Interviewer: A tryptophan juts from a helix of our target, a plasmid transfer protein from Enterobacteriaceae, and a 90-residue minibinder is modelled against that helix and the nearby loops.

The target is: MNPIITNHQETVIANSVRYIELLKLEASKVLDGYWAAWKARNQLISQNTYANGGRFIPGRYAPVLQKVGSSQKLTIVWKDFSPRFKNKVEHYGVVVKPKLGGYSVSCFKKALDWELEMIQETENKIKPIRELLTECHQRKLADIKRLEKLKRLL

The starting binder is: SLSVKEQLEGKSDGEQYILIGKIVDEILNDLIDEIDIEKYTLEELKNKLLKLGLKEVKKIFKEFSEEEQNFIFFLYAHAVEDFIDALEAQ

Predicted structure:
């Protein structure tokens, strides 16, 4: 196999890896913005609850970057941080399953009103990044498979 | 062994929240295992878990500011309230 052809294919794969890292950085900026505002709002609510009496009810949904599957695809999921009670208390977050068309209001049935607004604003920014991450990952896998095929033609 | 503050060093806000939540859950689960919960009314149990949990939060998060400790305690208190609700629903 002409090494110029395999070197080009390796460069294409490396560019996909770089683009996924750029998308990860852009997603992290959006996620950090949500987390900072979400934490600040929960802190304000806790302070007001203490001053007025009553029960502190924090927001429950926040987004994370996550690698999934054997291919280690980087994506962005929403987690529900409400406690679960089986044999023990657990707050580590359960992945919210998107519906067929993605994340919609109906995926966040127990969101507080202020939280639902933040979720919608953030998901509008996340959704295009998630789509690009998926597309770029799929192209990267296809290009890796193509390189392997080209190397076997030697 | 690493302190909690050392364990959180360099982590994003989300990663820190998840780790703090695991520690909060451990505090509550350990207290539930230690207390004979059937000896108490639900209100007595709630107050006991809140009192003991405050002591544990201040101990474990002693390197954190008072504001941070108070917020972590409110996360713990929310877990206690939800646990008590779950017992009541049985």
């Amino acid at each position: 196999m002409n090494p110029i052809i395999t070197n080009h294919q390796e460069t294409v794969i490396a560019n996909s890896v770089r683009y996924i890292e750029l998308l990860k950085l852009e997603a992290s900026k959006v996620l950090d913005g949500y987390w900072a505002a979400w934490k600040a709002r929960n802190q304000l609510i806790s302070q007001n609850t203490y001053a007025n009496g009553g029960r502190f009810i924090p927001g429950r949904y926040a987004p994370v970057l996550q690698k999934v599957g054997s291919s280690q695809k980087l994506t962005i999921v929403w987690k529900d941080f409400s406690p679960r009670f089986k044999n023990k208390v657990e707050h580590y977050g359960v992945v919210v399953k998107p519906k067929l068309g993605g994340y919609s209001v109906s995926c966040f049935k127990k969101a507080l009103d202020w939280e639902l607004e933040m979720i919608q604003e953030t998901e509008n920014k996340i959704k295009p990044i998630r789509e690009l991450l998926t597309e770029c990952h799929q192209r990267k896998l296809a290009d890796i498979k193509r390189l392997e095929k080209l190397k076997r033609l030697l | 062994s690493l302190s909690v503050k050392e364990q959180l060093e360099g982590k994003s806000d989300g990663e820190q929240y998840i780790l703090i939540g695991k520690i909060v859950d451990e505090i509550l689960n350990d207290l539930i295992d230690e207390i004979d919960i059937e000896k108490y009314t639900l209100e007595e149990l709630k107050n006991k878990l809140l009192k003991l949990g405050l002591k544990e939060v201040k101990k474990i998060f002693k390197e954190f500011s008072e504001e941070e400790q108070n917020f972590i305690f409110f996360l713990y208190a929310h877990a206690v309230e939800d646990f008590i609700d779950a017992l009541e629903a049985q």

How are the replacements judged?

Designer: Each trial alters the binder and is compared with the running best. The structures come from modelling and the effects on binding are predicted from them, so nothing here is measured.

Interviewer: What does Y17K/F83I do?

Designer: It is predicted to impair binding severely. In the starting binder, Y17 on helix 2 nestles among the target's W35, W38 and F81, while F83 on helix 4 meets target F85. The variant cannot be placed reliably, and this trial alone cannot apportion the damage.

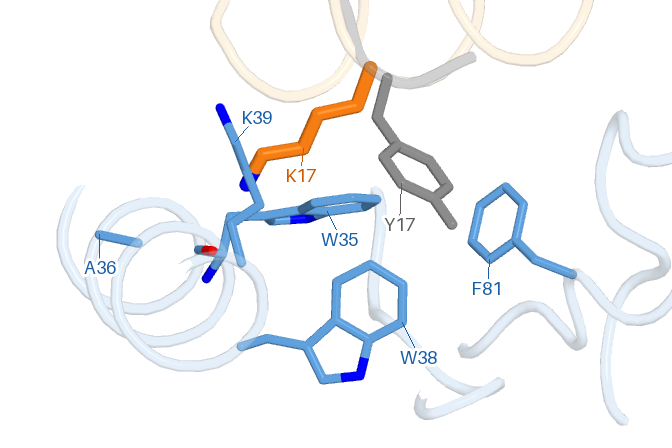
Y17K laid onto the earlier design's pose, with the old side chain gray, the new one orange, and target residues including W35, W38 and F81 blue. Only one of the repeated predictions is pictured each time, with dashes for its possible hydrogen bonds; the text counts only contacts that most of the models share.

Interviewer: And Y17K alone?

Designer: Computed binding again drops sharply, with no dependable pose, so this replacement is damaging enough by itself. A flexible, charged lysine is probably a poor substitute for a ring among aromatic neighbours. The starting design remains the running best.

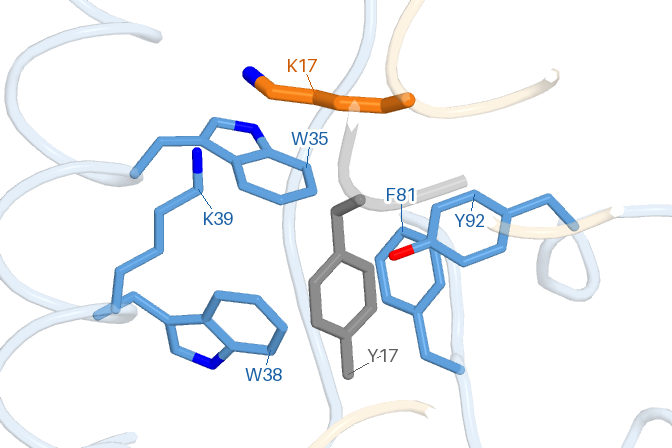
Y17K beside target W35, W38, K39, F81 and Y92.

Interviewer: What about G14V, on the same helix?

Designer: The modelled interface deteriorates. Valine rests against target W35, which glycine only grazes, and some contacts appear elsewhere, but binder D25 loses its hydrogen bonds to target H91. The added bulk may shift how the helix sits. Glycine stays.

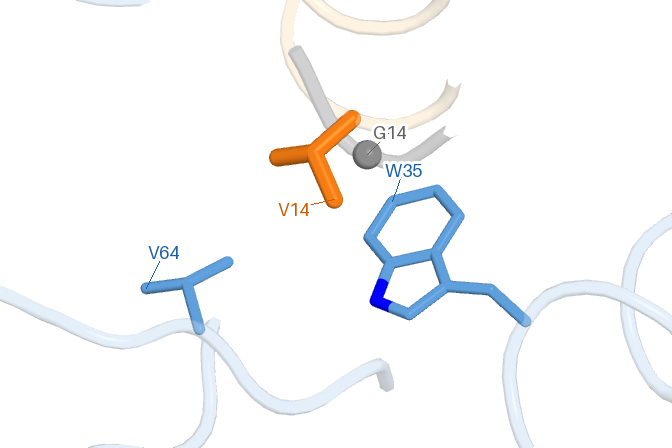
G14V with target W35 and V64.

Interviewer: How does D82E fare, on helix 4?

Designer: It is predicted to improve binding greatly and becomes the running best. Glutamate keeps the salt bridge to target R55 and the contact with P83, though not the one with F85. Binder F71 now also reaches target S46, and binder F74 reaches target T49. The extra methylene plausibly lets the charges pair while the helix settles more comfortably.

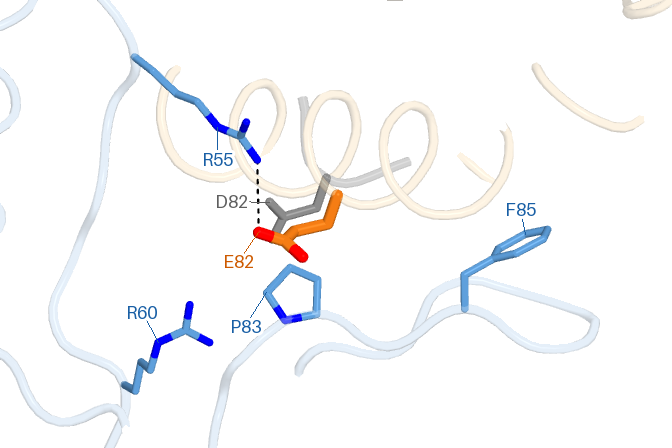
D82E among target R55, R60, P83 and F85.

Interviewer: What happens with I18H/N29Q?

Designer: Computed binding is about level, so neither is kept. At binder position 18, histidine trades contact with target F81 for contact and a backbone hydrogen bond with Y92. At position 29, glutamine gives up asparagine's hold on target K88 and V89. The salt bridge from binder E82 also disappears, while new contacts form with target Y50. Gains and losses may cancel.

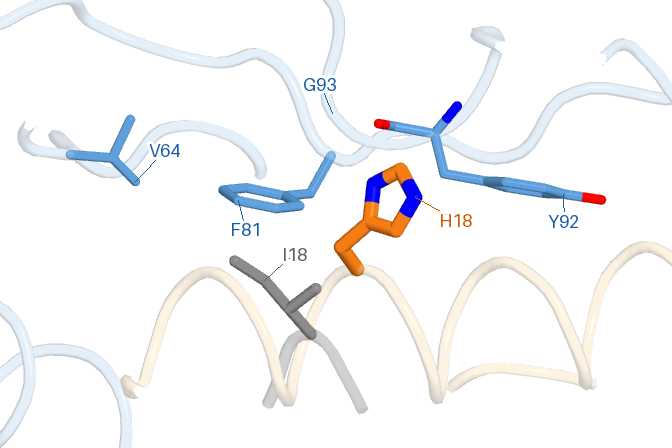
I18H near target V64, F81, Y92 and G93.

Interviewer: And D25N/F74N?

Designer: The modelled interface is no better or worse, and the running best stands. Binder residue 25 loses its hydrogen bonds to target H91 and lies against V89 and Y92. At position 74, a ring spanning target S46, T49, Y50 and F56 gives way to a small amide that hydrogen-bonds to S46 and still touches F56.

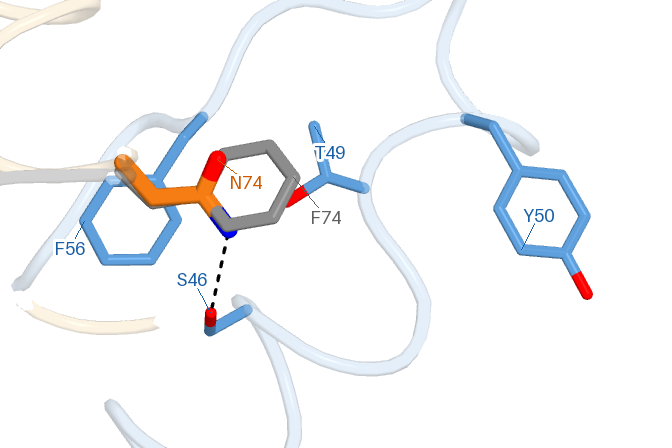
F74N facing target S46, T49, Y50 and F56.

Interviewer: What does D25L do?

Designer: Predicted binding hardly moves, so aspartate stays. Leucine cannot make the side-chain hydrogen bonds to target H91, but it leans on P83 and Y92. Nonpolar contact seems able to stand in for polar contact here.

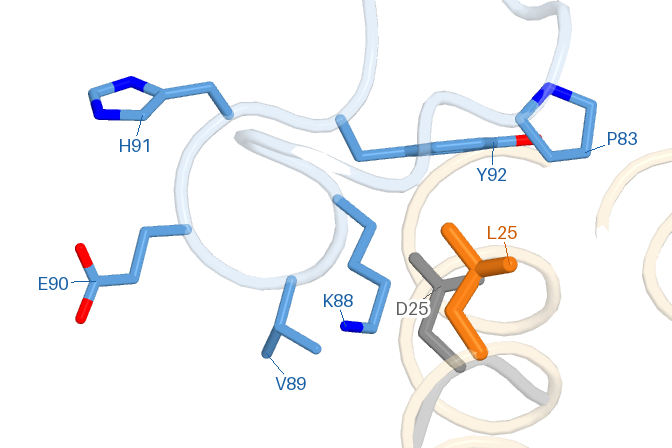
D25L with target P83 and the loop from K88 to Y92.

Interviewer: How about N29Y/F71A?

Designer: Computed binding goes down, and the pair is dropped. Binder residue 29 shifts from target K88 and V89 to F85 and the backbone of R84. Alanine at position 71 loses the ring's contacts with target N42, Q43 and S46. Uncovering that helix could be costly, but either replacement may be responsible.

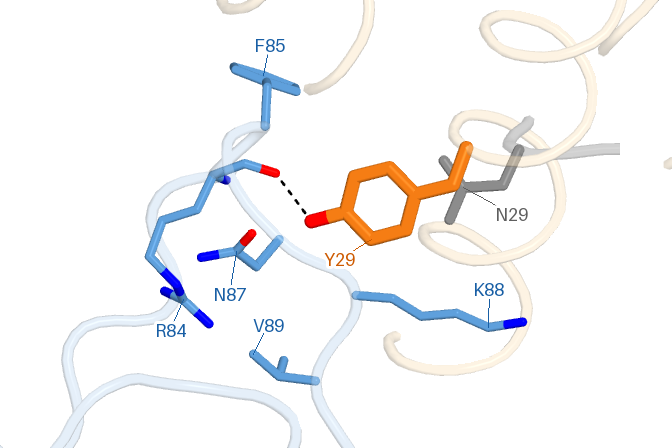
N29Y beside target R84, F85, K88 and V89.

Interviewer: What comes of E67T?

Designer: It leaves predicted binding essentially unchanged and is not carried forward. Glutamate's hydrogen bond to target Q47 goes, and threonine finds no lasting partner. That bond probably contributes little, as is common where water competes.

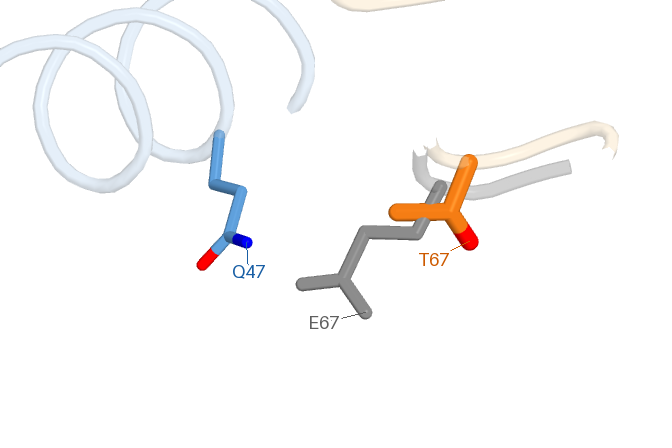
E67T and target Q47.

Interviewer: And I32Y?

Designer: The modelled interface deteriorates badly, so isoleucine stays. It only brushes target V89, and tyrosine makes no consistent contact. Elsewhere, binder A79 loses target P83, and binder D13 approaches the like-charged target D32. These changes hint at a shifted pose but do not readily explain so large a drop.

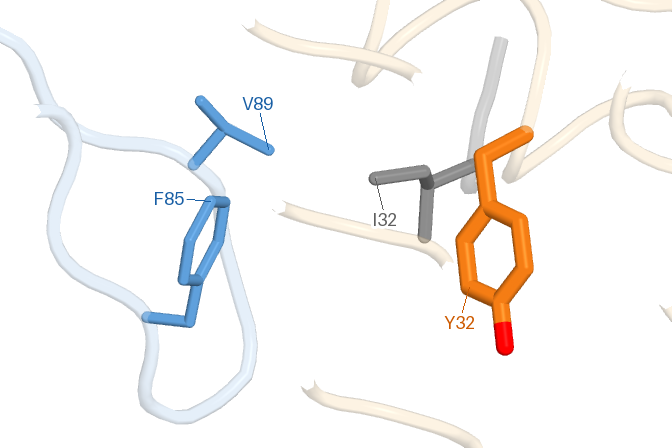
I32Y near target F85 and V89.

Interviewer: What about N29T?

Designer: It is predicted to impair binding and is set aside. Asparagine touches target K88 and V89 and hydrogen-bonds to the V89 backbone. Threonine, shorter and branched, apparently cannot reach the loop. A new salt bridge between binder E81 and target R55 does not make up the difference.

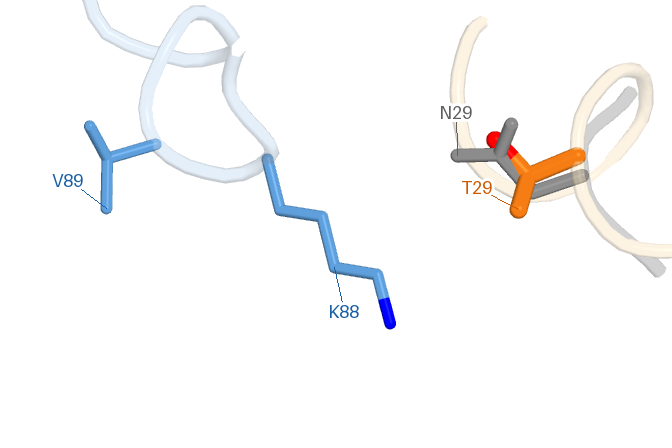
N29T opposite target K88 and V89.

Interviewer: How does D13E/L28F compare?

Designer: Computed binding holds steady, and neither is adopted. Either acid at binder position 13 pairs with target K39. Phenylalanine at 28 keeps leucine's contact with target V89 and adds F85, yet the pair shows no net benefit.

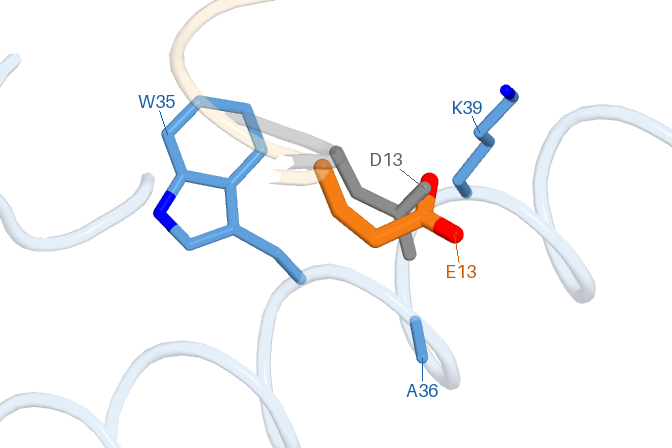
D13E alongside target W35, A36 and K39.

Interviewer: What happens with F74R?

Designer: Computed binding falls, leaving the running best as it is. Arginine hydrogen-bonds to target S46 and still meets Y50 and F56, but loses T49. A charge may be hard to accommodate beside those rings.

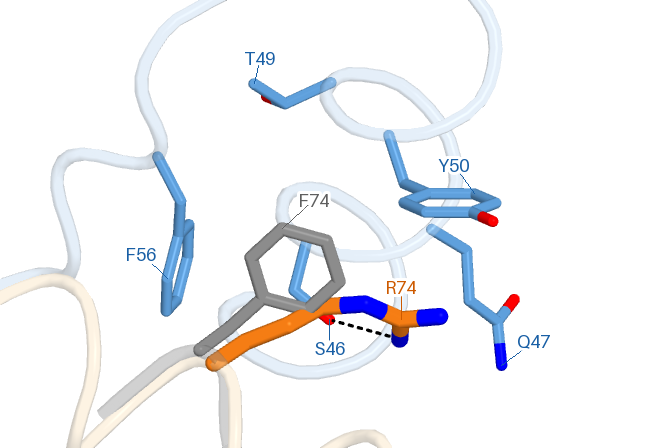
F74R with target S46, Q47, T49, Y50 and F56.

Interviewer: And D13Q/V24E?

Designer: The modelled interface deteriorates, so both are discarded. Glutamine touches target A36 but forfeits the salt bridge to K39. Binder residue 24 only skims target H91 before and after. The lost charge pair is a plausible cause, though the new glutamate could also unsettle the binder.

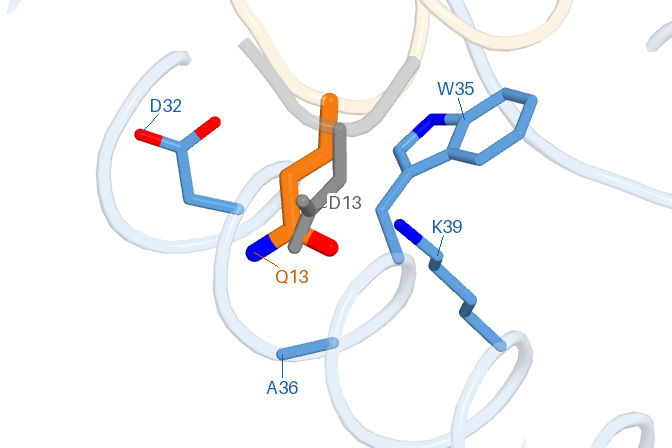
D13Q near target D32, W35, A36 and K39.

Interviewer: What does F74D/E81S do?

Designer: The pair is predicted to impair binding and is not kept. Aspartate hydrogen-bonds to target S46 and retains F56 but loses T49 and Y50, while serine largely surrenders glutamate's contact with target R55. Charge at binder position 74 may again be unwelcome, but its effect is not isolated.

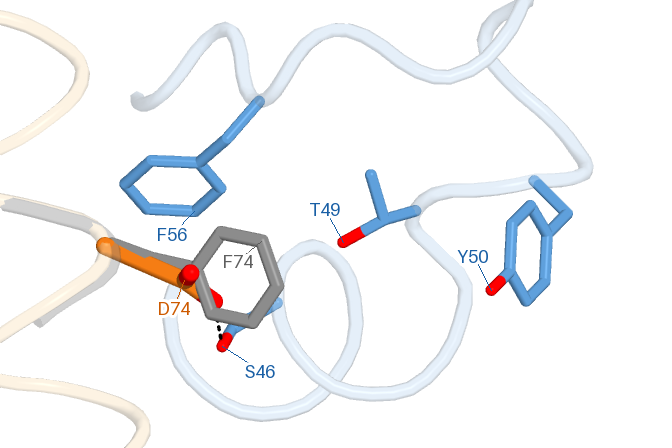
F74D facing target S46, T49, Y50 and F56.

Interviewer: How about F74N/A86E?

Designer: The modelled interface improves, making this the running best. Asparagine again exchanges the ring's broad contact for a hydrogen bond to target S46 while keeping F56. Glutamate at binder position 86 just grazes target F85, where alanine has no stable contact. Since F74N paired with D25N brings no gain, neither replacement can take sole credit, and the contacts do not fully explain the result.

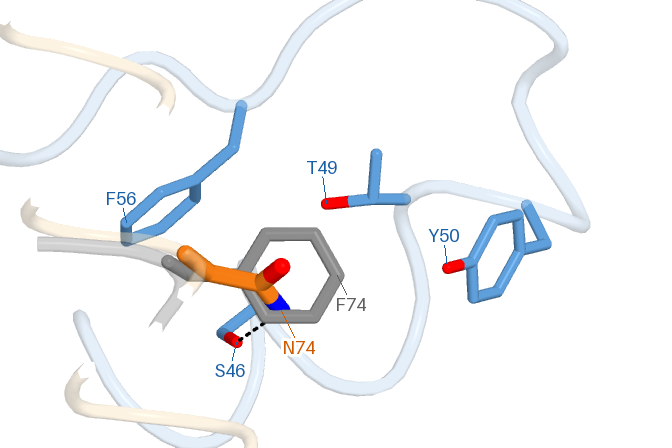
F74N beside target S46, T49, Y50 and F56.

Interviewer: Which design comes out best overall?

Designer: The one carrying F74N/D82E/A86E. Its predicted binding is far better than the starting design's, and its interface is modelled with confidence.

Its sequence is: SLSVKEQLEGKSDGEQYILIGKIVDEILNDLIDEIDIEKYTLEELKNKLLKLGLKEVKKIFKEFSEEEQNFIFNLYAHAVEEFIDELEAQ

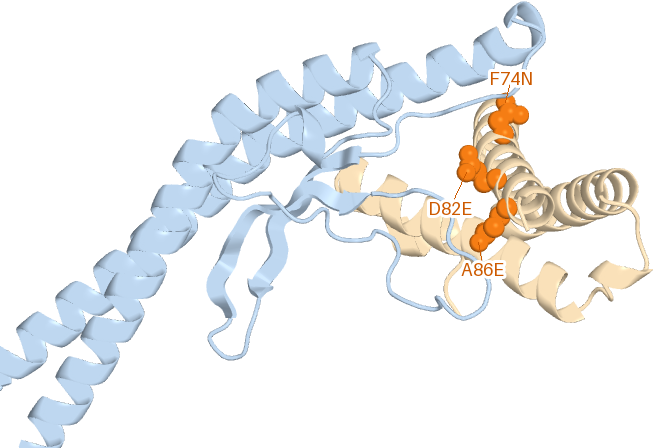
The whole final complex, with the target pale blue, the binder pale orange, and the side chains from F74N/D82E/A86E as orange spheres.

Interviewer: So what does this target want from a binder?

Designer: On binder helix 2, the predictions favor tyrosine at 17 against target W35 and W38, glycine at 14, and probably an acid at 13 facing target K39. Asparagine suits position 29, where it reaches the backbone of the target's loop, while position 25 is more forgiving.

On helix 4, the clearest preference is glutamate over aspartate at 82, joining binder D85 in pairing with target R55. The best design keeps phenylalanines at 71 and 83, against the target's helix and its F85 respectively. Position 74 seems to prefer a neutral side chain, with asparagine doing best when accompanied by glutamate at 86. A hydrogen bond to target S46 is not sufficient, since arginine and aspartate make one too.

The predictions argue against lysine at binder position 17, added bulk at 14 or 32, threonine at 29, and probably a charge of either sign at 74.